Scientist: One arginine on the target sits right against an arginine of the antibody, despite their shared charge. The target is a winged helix-turn-helix domain-containing protein from Chloroflexota, and the binder is an antibody Fv.

Target sequence: MTTTQTLSRAELLKQLRTTHAESVKRAQELLKEQKKMQQELCAVFREKARTVPEAAESTGIPANKVLWFVAAMKKYGVVVEAGMCGDYPLYKKAEEEA

Starting design: VH: DVQLQESGPSLVKPSQTLSLTCSVTGDSITSGRWSWIRKFPGNRLEYMGYVDSGGSTNYNPSLKSRISITRDTSKNQYYLDLNSVTTEDTATYYCANDSFSYWGQGTLVTVSA VL: DIVLTQSPATLSVTPGNSVSLSCRASQSVGRLLHWYQQKSHESPRLLIKFAKERASGIPSRFSGSGSGTDFTLSINSVETEDFGMYFCQQALSEPYTFGGGTKLEIK

In silico complex, binder last:
Amino acid sequence: MTTTQTLSRAELLKQLRTTHAESVKRAQELLKEQKKMQQELCAVFREKARTVPEAAESTGIPANKVLWFVAAMKKYGVVVEAGMCGDYPLYKKAEEEA
Amino acid sequence: DVQLQESGPSLVKPSQTLSLTCSVTGDSITSGRWSWIRKFPGNRLEYMGYVDSGGSTNYNPSLKSRISITRDTSKNQYYLDLNSVTTEDTATYYCANDSFSYWGQGTLVTVSA
Amino acid sequence: DIVLTQSPATLSVTPGNSVSLSCRASQSVGRLLHWYQQKSHESPRLLIKFAKERASGIPSRFSGSGSGTDFTLSINSVETEDFGMYFCQQALSEPYTFGGGTKLEIK
């Protein structure tokens, strides 16, 4: 540490706490945004079967994000494949019955 | 095509229960969500709630202590019960499908002594 | 609850002219905003879904735009059959809510 000052232990702990709080706030904000995007996608897939590009157009969500959400929602049974439109799978909201 | 039709009494006394039936043809109520909406005098619309494909319900919090939405899948009908009505519940009541692309014709219910 | 504010409350127009109706949401609803027409003694008719998509059978003179909090329904070359009430409705957050409506009337 020739040109840099050594932080006291108190100063270092303060820096770590501040960085952690900012990271927690950002993560909470991202979670809220992701929940909203999932709500939007569920609404369009509930309305009718759609491809990923069509769902992106209807919601305004970038297609790469739509693809990630659809992959997750399919894995957990929230949406199901409903055939093909050309080379693109169609997806729709899964029914909620057991 | 899908058709919805509301039925029930057109006059209800205050403190009684308002009960309506929505009869659905052309689609199964075990698929999608099935809603009740009302329109007050003065053109204000209020979303009341729905029953979903699994039979679970979601109610407008402003009504939650008074509202019940039920269904009979064998008749392809779903129902609205609104308890303890007042004259402020006078409205035209509509049933509608999930996408709101099909609505019943509406039934006016007057709450009056 | 998400409040939708429609303006103007009444819009008088001569047939053949074009109009725009406004709907503003108290918080973002993305594109989950629908438009309805309701003529006297009729049920609401879905015009536009998801802010911009015309419902089946809706004439091309109807169009929607906007995202987030500010939305517009445009009617190009108003016809006599278009007079009546217009409502917006958000479908993102339960309970779903409606705007107070805009009355479109003949000038």

Colleague: That is target Arg46, beside HC Arg33. HC and LC mark the binder's heavy and light chains, each numbered sequentially, and unmarked residues belong to the target. Every structure here is computed, and every effect comes from comparing predicted interfaces rather than from measurement.

Scientist: What does HC S53H + LC S28Q do?

Colleague: HC Ser53 hydrogen-bonds to Glu95 and the Glu96 backbone, while LC Ser28 only grazes Lys36. The pair is predicted to destabilize the complex. The histidine keeps the backbone bond but merely rests against Glu95, and the glutamine finds no lasting partner. The lost hydrogen bond may matter, though neither mutation is isolated.

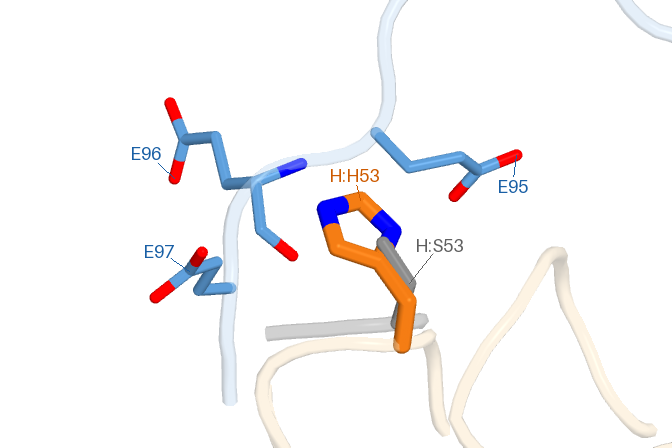
HC S53H beside Glu95, Glu96 and Glu97, with the old side chain gray, the new one orange and target residues blue. Only one of the repeated predictions is pictured each time, with dashes for its possible hydrogen bonds; the discussion ignores those that don't recur across predictions.

Scientist: And HC D52N?

Colleague: HC Asp52 lies against Glu96, acid beside acid. The predicted effect is positive, so this design becomes the parent sequence. Asparagine keeps the contact, HC Arg33 gains a salt bridge to Glu96, and HC Ser56 meets Ala98. Removing the charge while preserving the shape probably relieves repulsion.

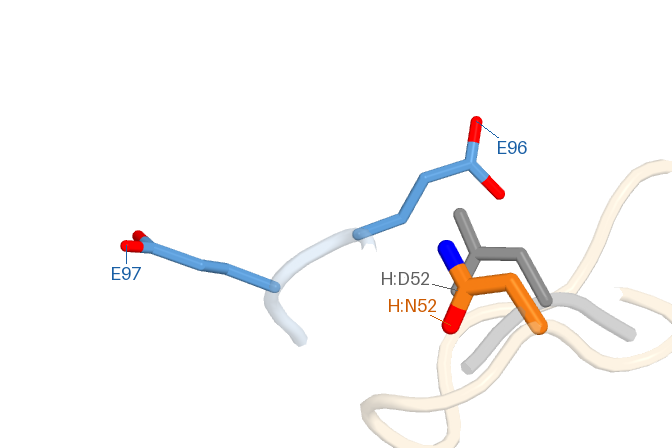
HC D52N beside target Glu96 and Glu97.

Scientist: What about LC E53L + LC L92N?

Colleague: LC Glu53 forms a salt bridge with Arg50 and a hydrogen bond with Ser58, and LC Leu92 leans on Lys36 and Gln39. The predicted effect is strongly negative. No reliable binding arrangement emerges, so the new contacts are unknown, although leucine cannot reproduce the glutamate's polar bonds.

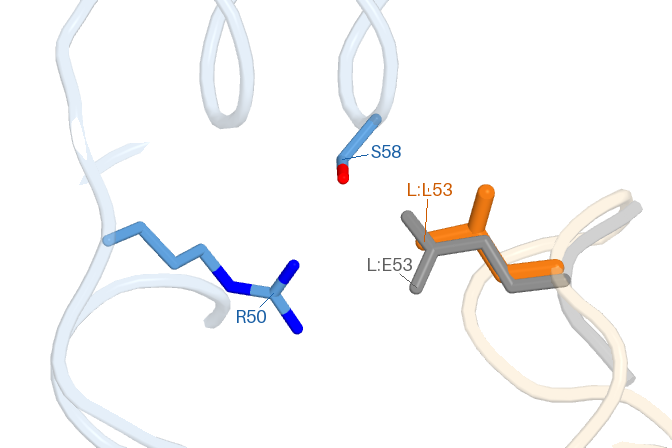
LC E53L with target Arg50 and Ser58.

Scientist: How does HC G54L fare?

Colleague: HC Gly54 bonds to Glu96, backbone to backbone. Leucine is predicted to destabilize the complex greatly. It touches Glu96, Glu97 and Ala98, and HC Asn52 gains a bond to Glu96, but HC Ser53 loses its Glu95 packing and its bond to the Glu96 backbone. The bulk seems to disturb how this loop meets the target's tail.

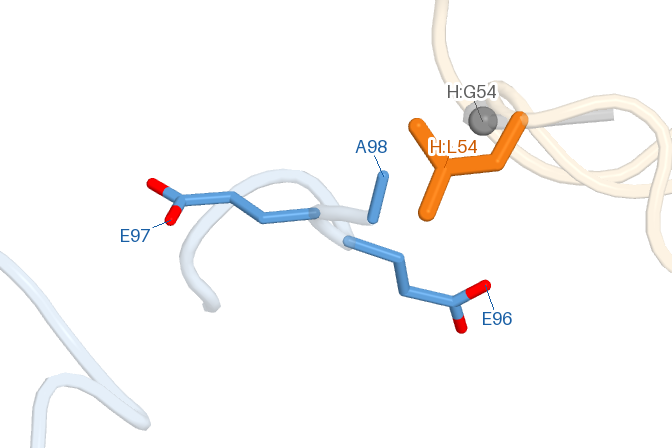
HC G54L beside target Glu96, Glu97 and Ala98.

Scientist: And HC G54S, at that same backbone contact with Glu96?

Colleague: Its predicted effect is negative, though less so than leucine's. Serine touches Glu97 and Ala98 and bonds to the Ala98 backbone, but the Glu96 bond goes, as does HC Ser56's contact with Ala98. Even a small side chain may hinder the close approach that glycine allows.

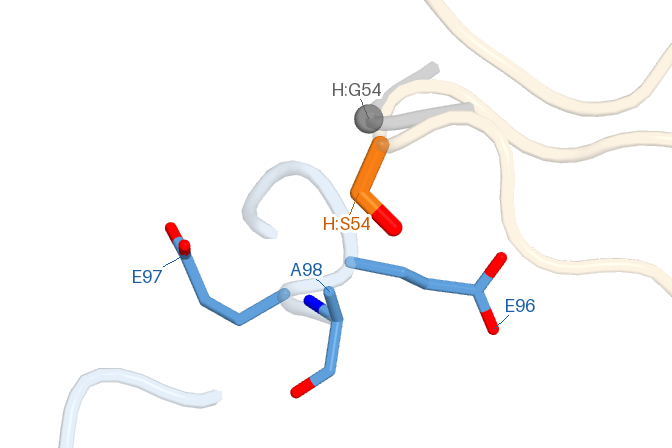
HC G54S beside target Glu96, Glu97 and Ala98.

Scientist: What happens with HC R33E + LC E53D?

Colleague: HC Arg33 touches Arg46 and pairs with Glu96, while LC Glu53 holds Arg50 and Ser58. These mutations are predicted to destabilize the complex severely, leaving no trustworthy placement of the antibody. The new glutamate might repel Glu96, and the shorter aspartate might not reach its partners, but their effects cannot be separated.

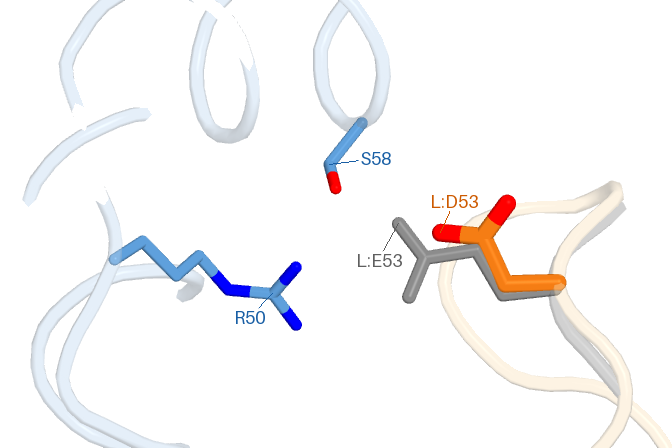
LC E53D, overlaid on the parent's pose, with target Arg50 and Ser58.

Scientist: And HC N52D + LC L92H?

Colleague: HC Asn52 rests on Glu96, and LC Leu92 on Lys36 and Gln39. Here the predicted effect is negative. The histidine retains only Lys36, and Glu96 loses its salt bridge to HC Arg33 and its backbone bond to HC Gly54. Restoring the aspartate undoes the earlier gain, which could explain the result without any cost from histidine.

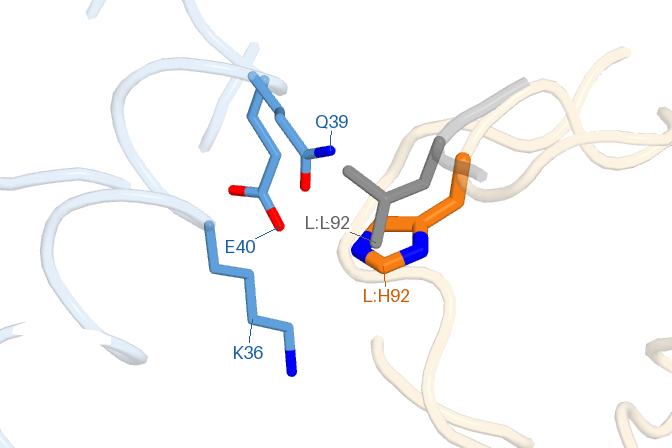
LC L92H with target Lys36, Gln39 and Glu40.

Scientist: What if HC N52H replaces the asparagine lying against Glu96?

Colleague: That is predicted to destabilize the complex. Histidine still touches Glu96, but HC Ser53 and HC Gly54 lose their bonds to its backbone. Avoiding negative charge is apparently not enough, since the larger ring may crowd its neighbors.

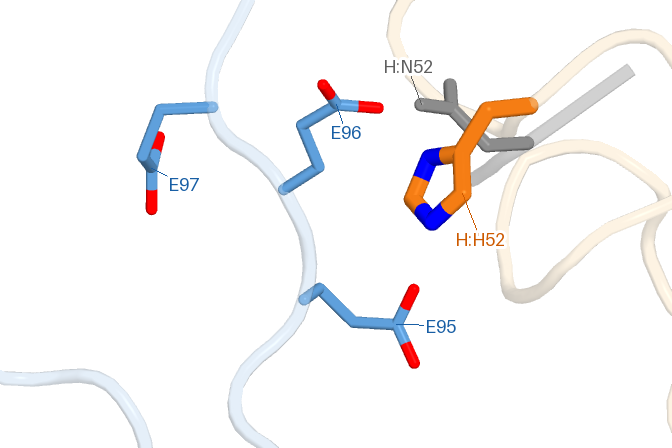
HC N52H beside target Glu95, Glu96 and Glu97.

Scientist: How about LC L32H?

Colleague: LC Leu32 sits on a target helix at Glu40 and Ala43. A large negative effect is predicted. Histidine bonds to the Glu40 backbone, but neither it nor LC Phe50 now touches Ala43, and LC Leu92 trades Lys36 for Glu40. New polar bonds probably fail to make up for the lost nonpolar packing on the alanine.

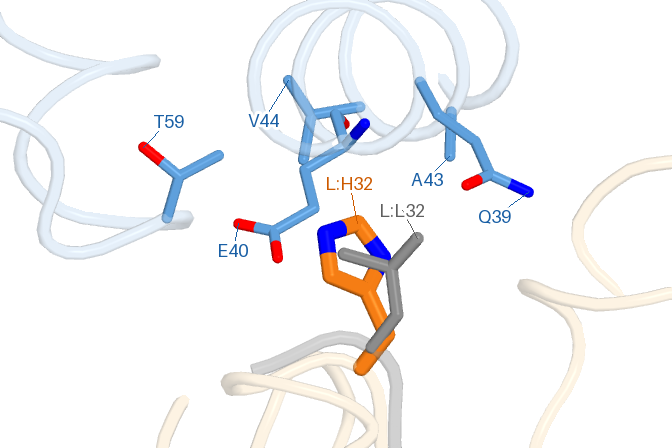
LC L32H among target Gln39, Glu40, Ala43, Val44 and Thr59.

Scientist: What comes of HC S56H + HC D98L?

Colleague: HC Ser56 touches Ala98, and HC Asp98 lies against Arg46. The predicted effect is strongly negative, and the binding geometry is too uncertain to read. The aspartate may offset the neighboring arginines' charge, or histidine may crowd the tail, but both are conjectures.

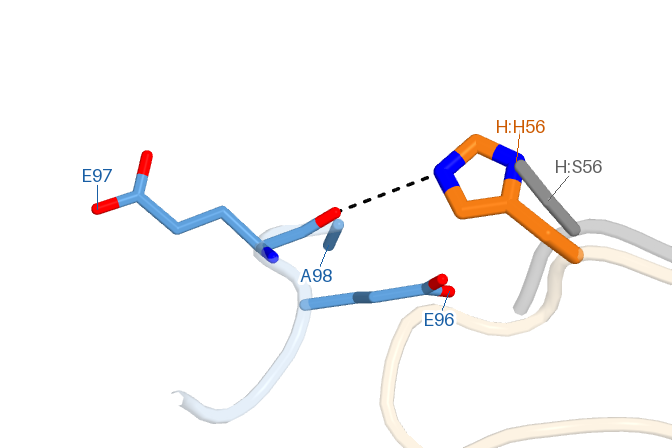
HC S56H beside target Glu96, Glu97 and Ala98.

Scientist: And LC E53L alone, changing the partner of Arg50 and Ser58?

Colleague: By itself it is predicted to destabilize the complex greatly. Leucine still touches Ser58, but both the salt bridge and the hydrogen bond vanish. With no other contacts changing, those polar interactions are the likely reason the glutamate matters.

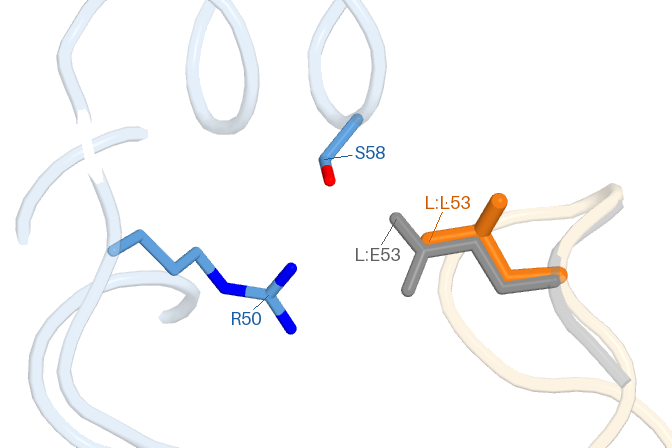
LC E53L beside target Arg50 and Ser58.

Scientist: What does HC S53R + LC F50S do?

Colleague: HC Ser53 bonds to Glu95 and the Glu96 backbone, while LC Phe50 covers Ala43, Val44 and Glu47. The predicted effect is sharply negative, with no dependable model of the complex. Arginine may be too large for its slot, or serine too small to replace the ring's packing.

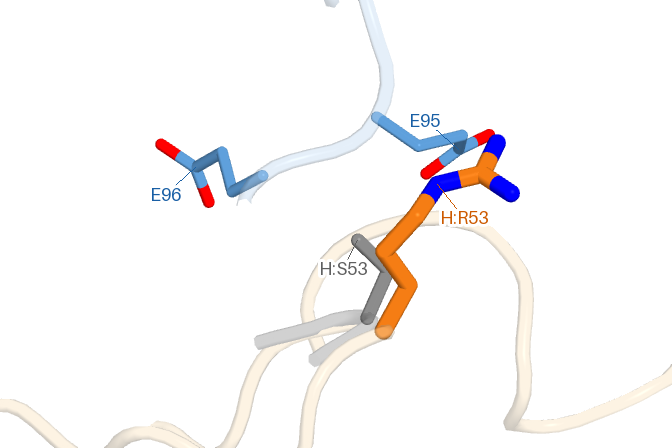
HC S53R, overlaid on the parent's pose, with target Glu95 and Glu96.

Scientist: And HC G54R + LC R31K?

Colleague: HC Gly54 has its backbone bond to Glu96, and LC Arg31 bonds to the Glu57 backbone while touching Thr59 and Gly60. This design is predicted to destabilize the complex substantially. The new arginine touches only Ala98, the lysine only Thr59, and HC Ser53 also lets go of the Glu96 backbone. Other HC Gly54 replacements are costly alone, so lysine's share is unclear.

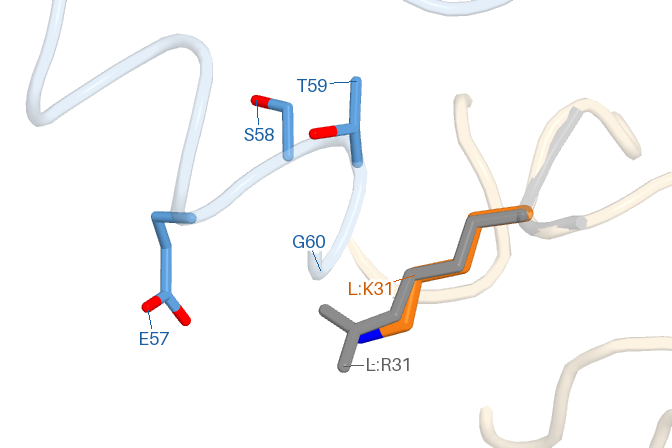
LC R31K with target Glu57, Ser58, Thr59 and Gly60.

Scientist: How does HC R33Y + LC R31N compare with the parent sequence?

Colleague: HC Arg33 engages Arg46 and Glu96, and LC Arg31 engages Glu57, Thr59 and Gly60. The predicted effect is large and negative. Tyrosine keeps Arg46 without the Glu96 salt bridge, and asparagine bonds to the Ser58 and Thr59 backbone. The antibody shifts, losing packing at Glu96, Ala98 and Ala43, so either arginine may help set its position.

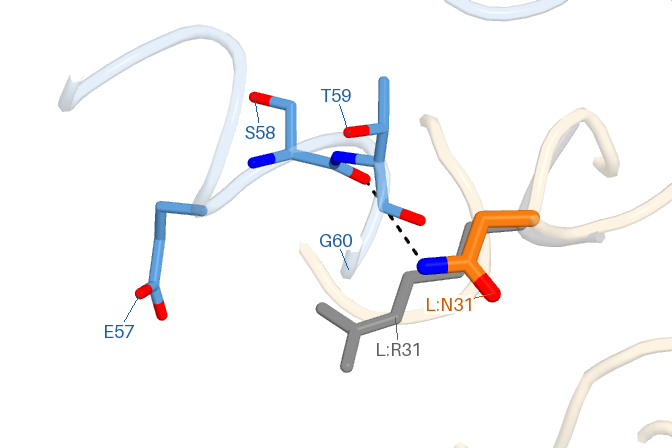
LC R31N with target Glu57, Ser58, Thr59 and Gly60.

Scientist: What about HC S56G + LC G30R?

Colleague: HC Ser56 rests on Ala98, and LC Gly30 hardly reaches Glu40. Together the mutations are predicted to stabilize the complex, and both enter the parent sequence. The arginine forms salt bridges with Glu33 and Glu40, lies along Lys36 and Met37, and bonds to the Thr59 backbone. The new glycine just brushes Ala98, while HC Asn52 gains a bond to the Glu97 backbone. The arginine's reach toward acidic partners is a plausible cause, but its contribution is not isolated.

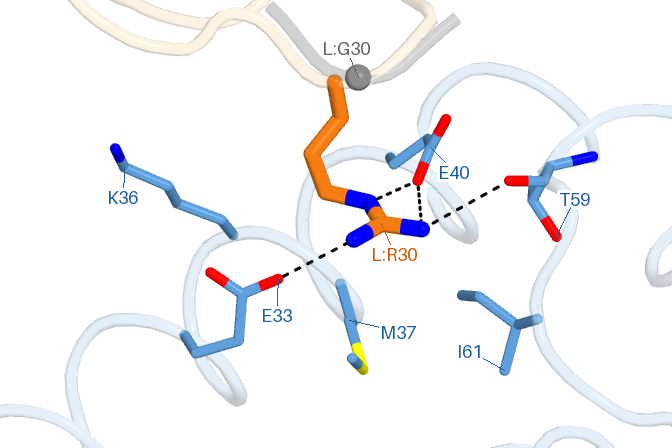
LC G30R among target Glu33, Lys36, Met37, Glu40, Thr59 and Ile61.

Scientist: And HC G55I?

Colleague: HC Gly55 makes only glancing contact with Ala98. Isoleucine is predicted to destabilize the complex greatly. It scarcely meets Glu97, yet HC Ser31 loses its bond to Glu95, and HC Asn52 exchanges its Glu96 packing and Glu97 backbone bond for a bond to Glu96. The damage looks indirect, perhaps because a branched residue restricts the loop's shape.

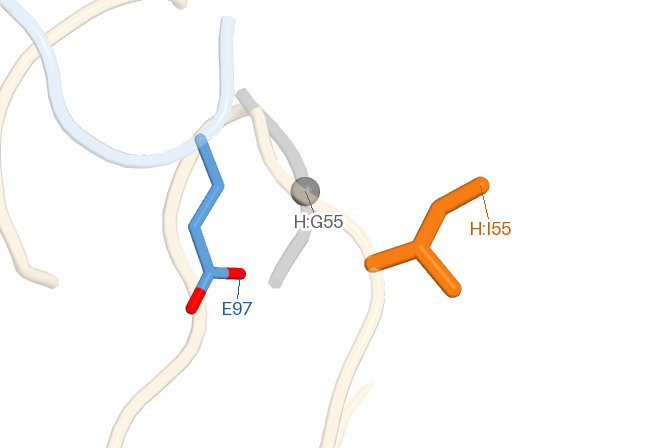
HC G55I near target Glu97, with the old binder overlaid on the new pose.

Scientist: What happens with LC L32V?

Colleague: LC Leu32 contacts Glu40 and Ala43. The predicted effect is positive, and valine joins the parent sequence. It keeps those contacts, while LC Gln27 gains a hydrogen bond to Lys36 and LC Glu53 comes close to the like-charged Glu47. These mixed changes don't fully explain the gain. Valine may let the loop settle while preserving the nonpolar contact that histidine loses.

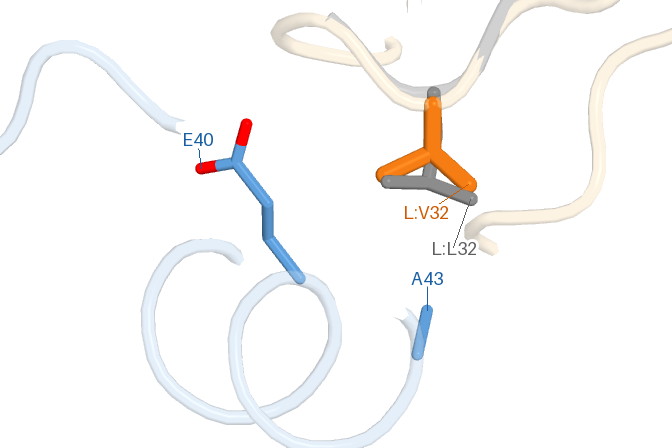
LC L32V beside target Glu40 and Ala43.

Scientist: Which design comes out best overall?

Colleague: It is HC D52N + HC S56G + LC G30R + LC L32V. Its interface is confidently modelled, and its predicted effect relative to the start is strongly positive.

Final design: VH: DVQLQESGPSLVKPSQTLSLTCSVTGDSITSGRWSWIRKFPGNRLEYMGYVNSGGGTNYNPSLKSRISITRDTSKNQYYLDLNSVTTEDTATYYCANDSFSYWGQGTLVTVSA VL: DIVLTQSPATLSVTPGNSVSLSCRASQSVRRVLHWYQQKSHESPRLLIKFAKERASGIPSRFSGSGSGTDFTLSINSVETEDFGMYFCQQALSEPYTFGGGTKLEIK

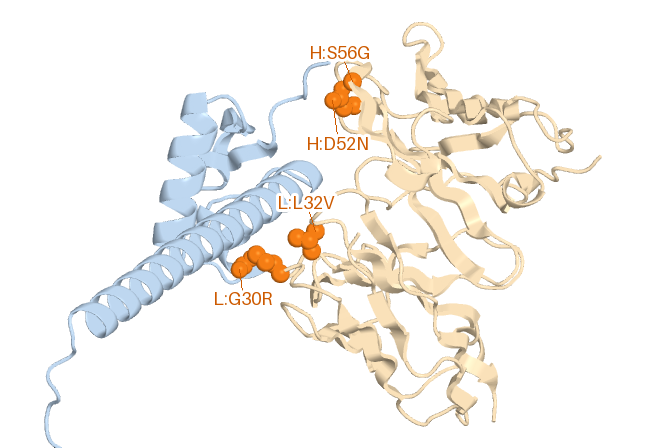
The whole final complex, with the target pale blue, the binder pale orange and side chains that differ from the start as orange spheres.

Scientist: So what does this target want from a binder?

Colleague: At the acidic tail, Glu95 to Glu97, the predictions favor compact, neutral hydrogen-bonding residues, namely HC Ser31, HC Asn52 and HC Ser53, with HC Arg33 supplying positive charge. They also favor keeping HC Gly54 and HC Gly55.

Around Ala43 and Val44, they favor nonpolar packing from a small LC Val32 and an aromatic LC Phe50. Charged residues flank that patch: LC Glu53 pairs with Arg50 and, on evidence from paired mutations only, LC Arg30 suits Glu40 and LC Arg31 suits the Glu57 backbone.

The predictions argue against an acid beside Glu96, added bulk at HC positions 52 to 55, a polar ring at LC position 32, and removing the glutamate that faces Arg50.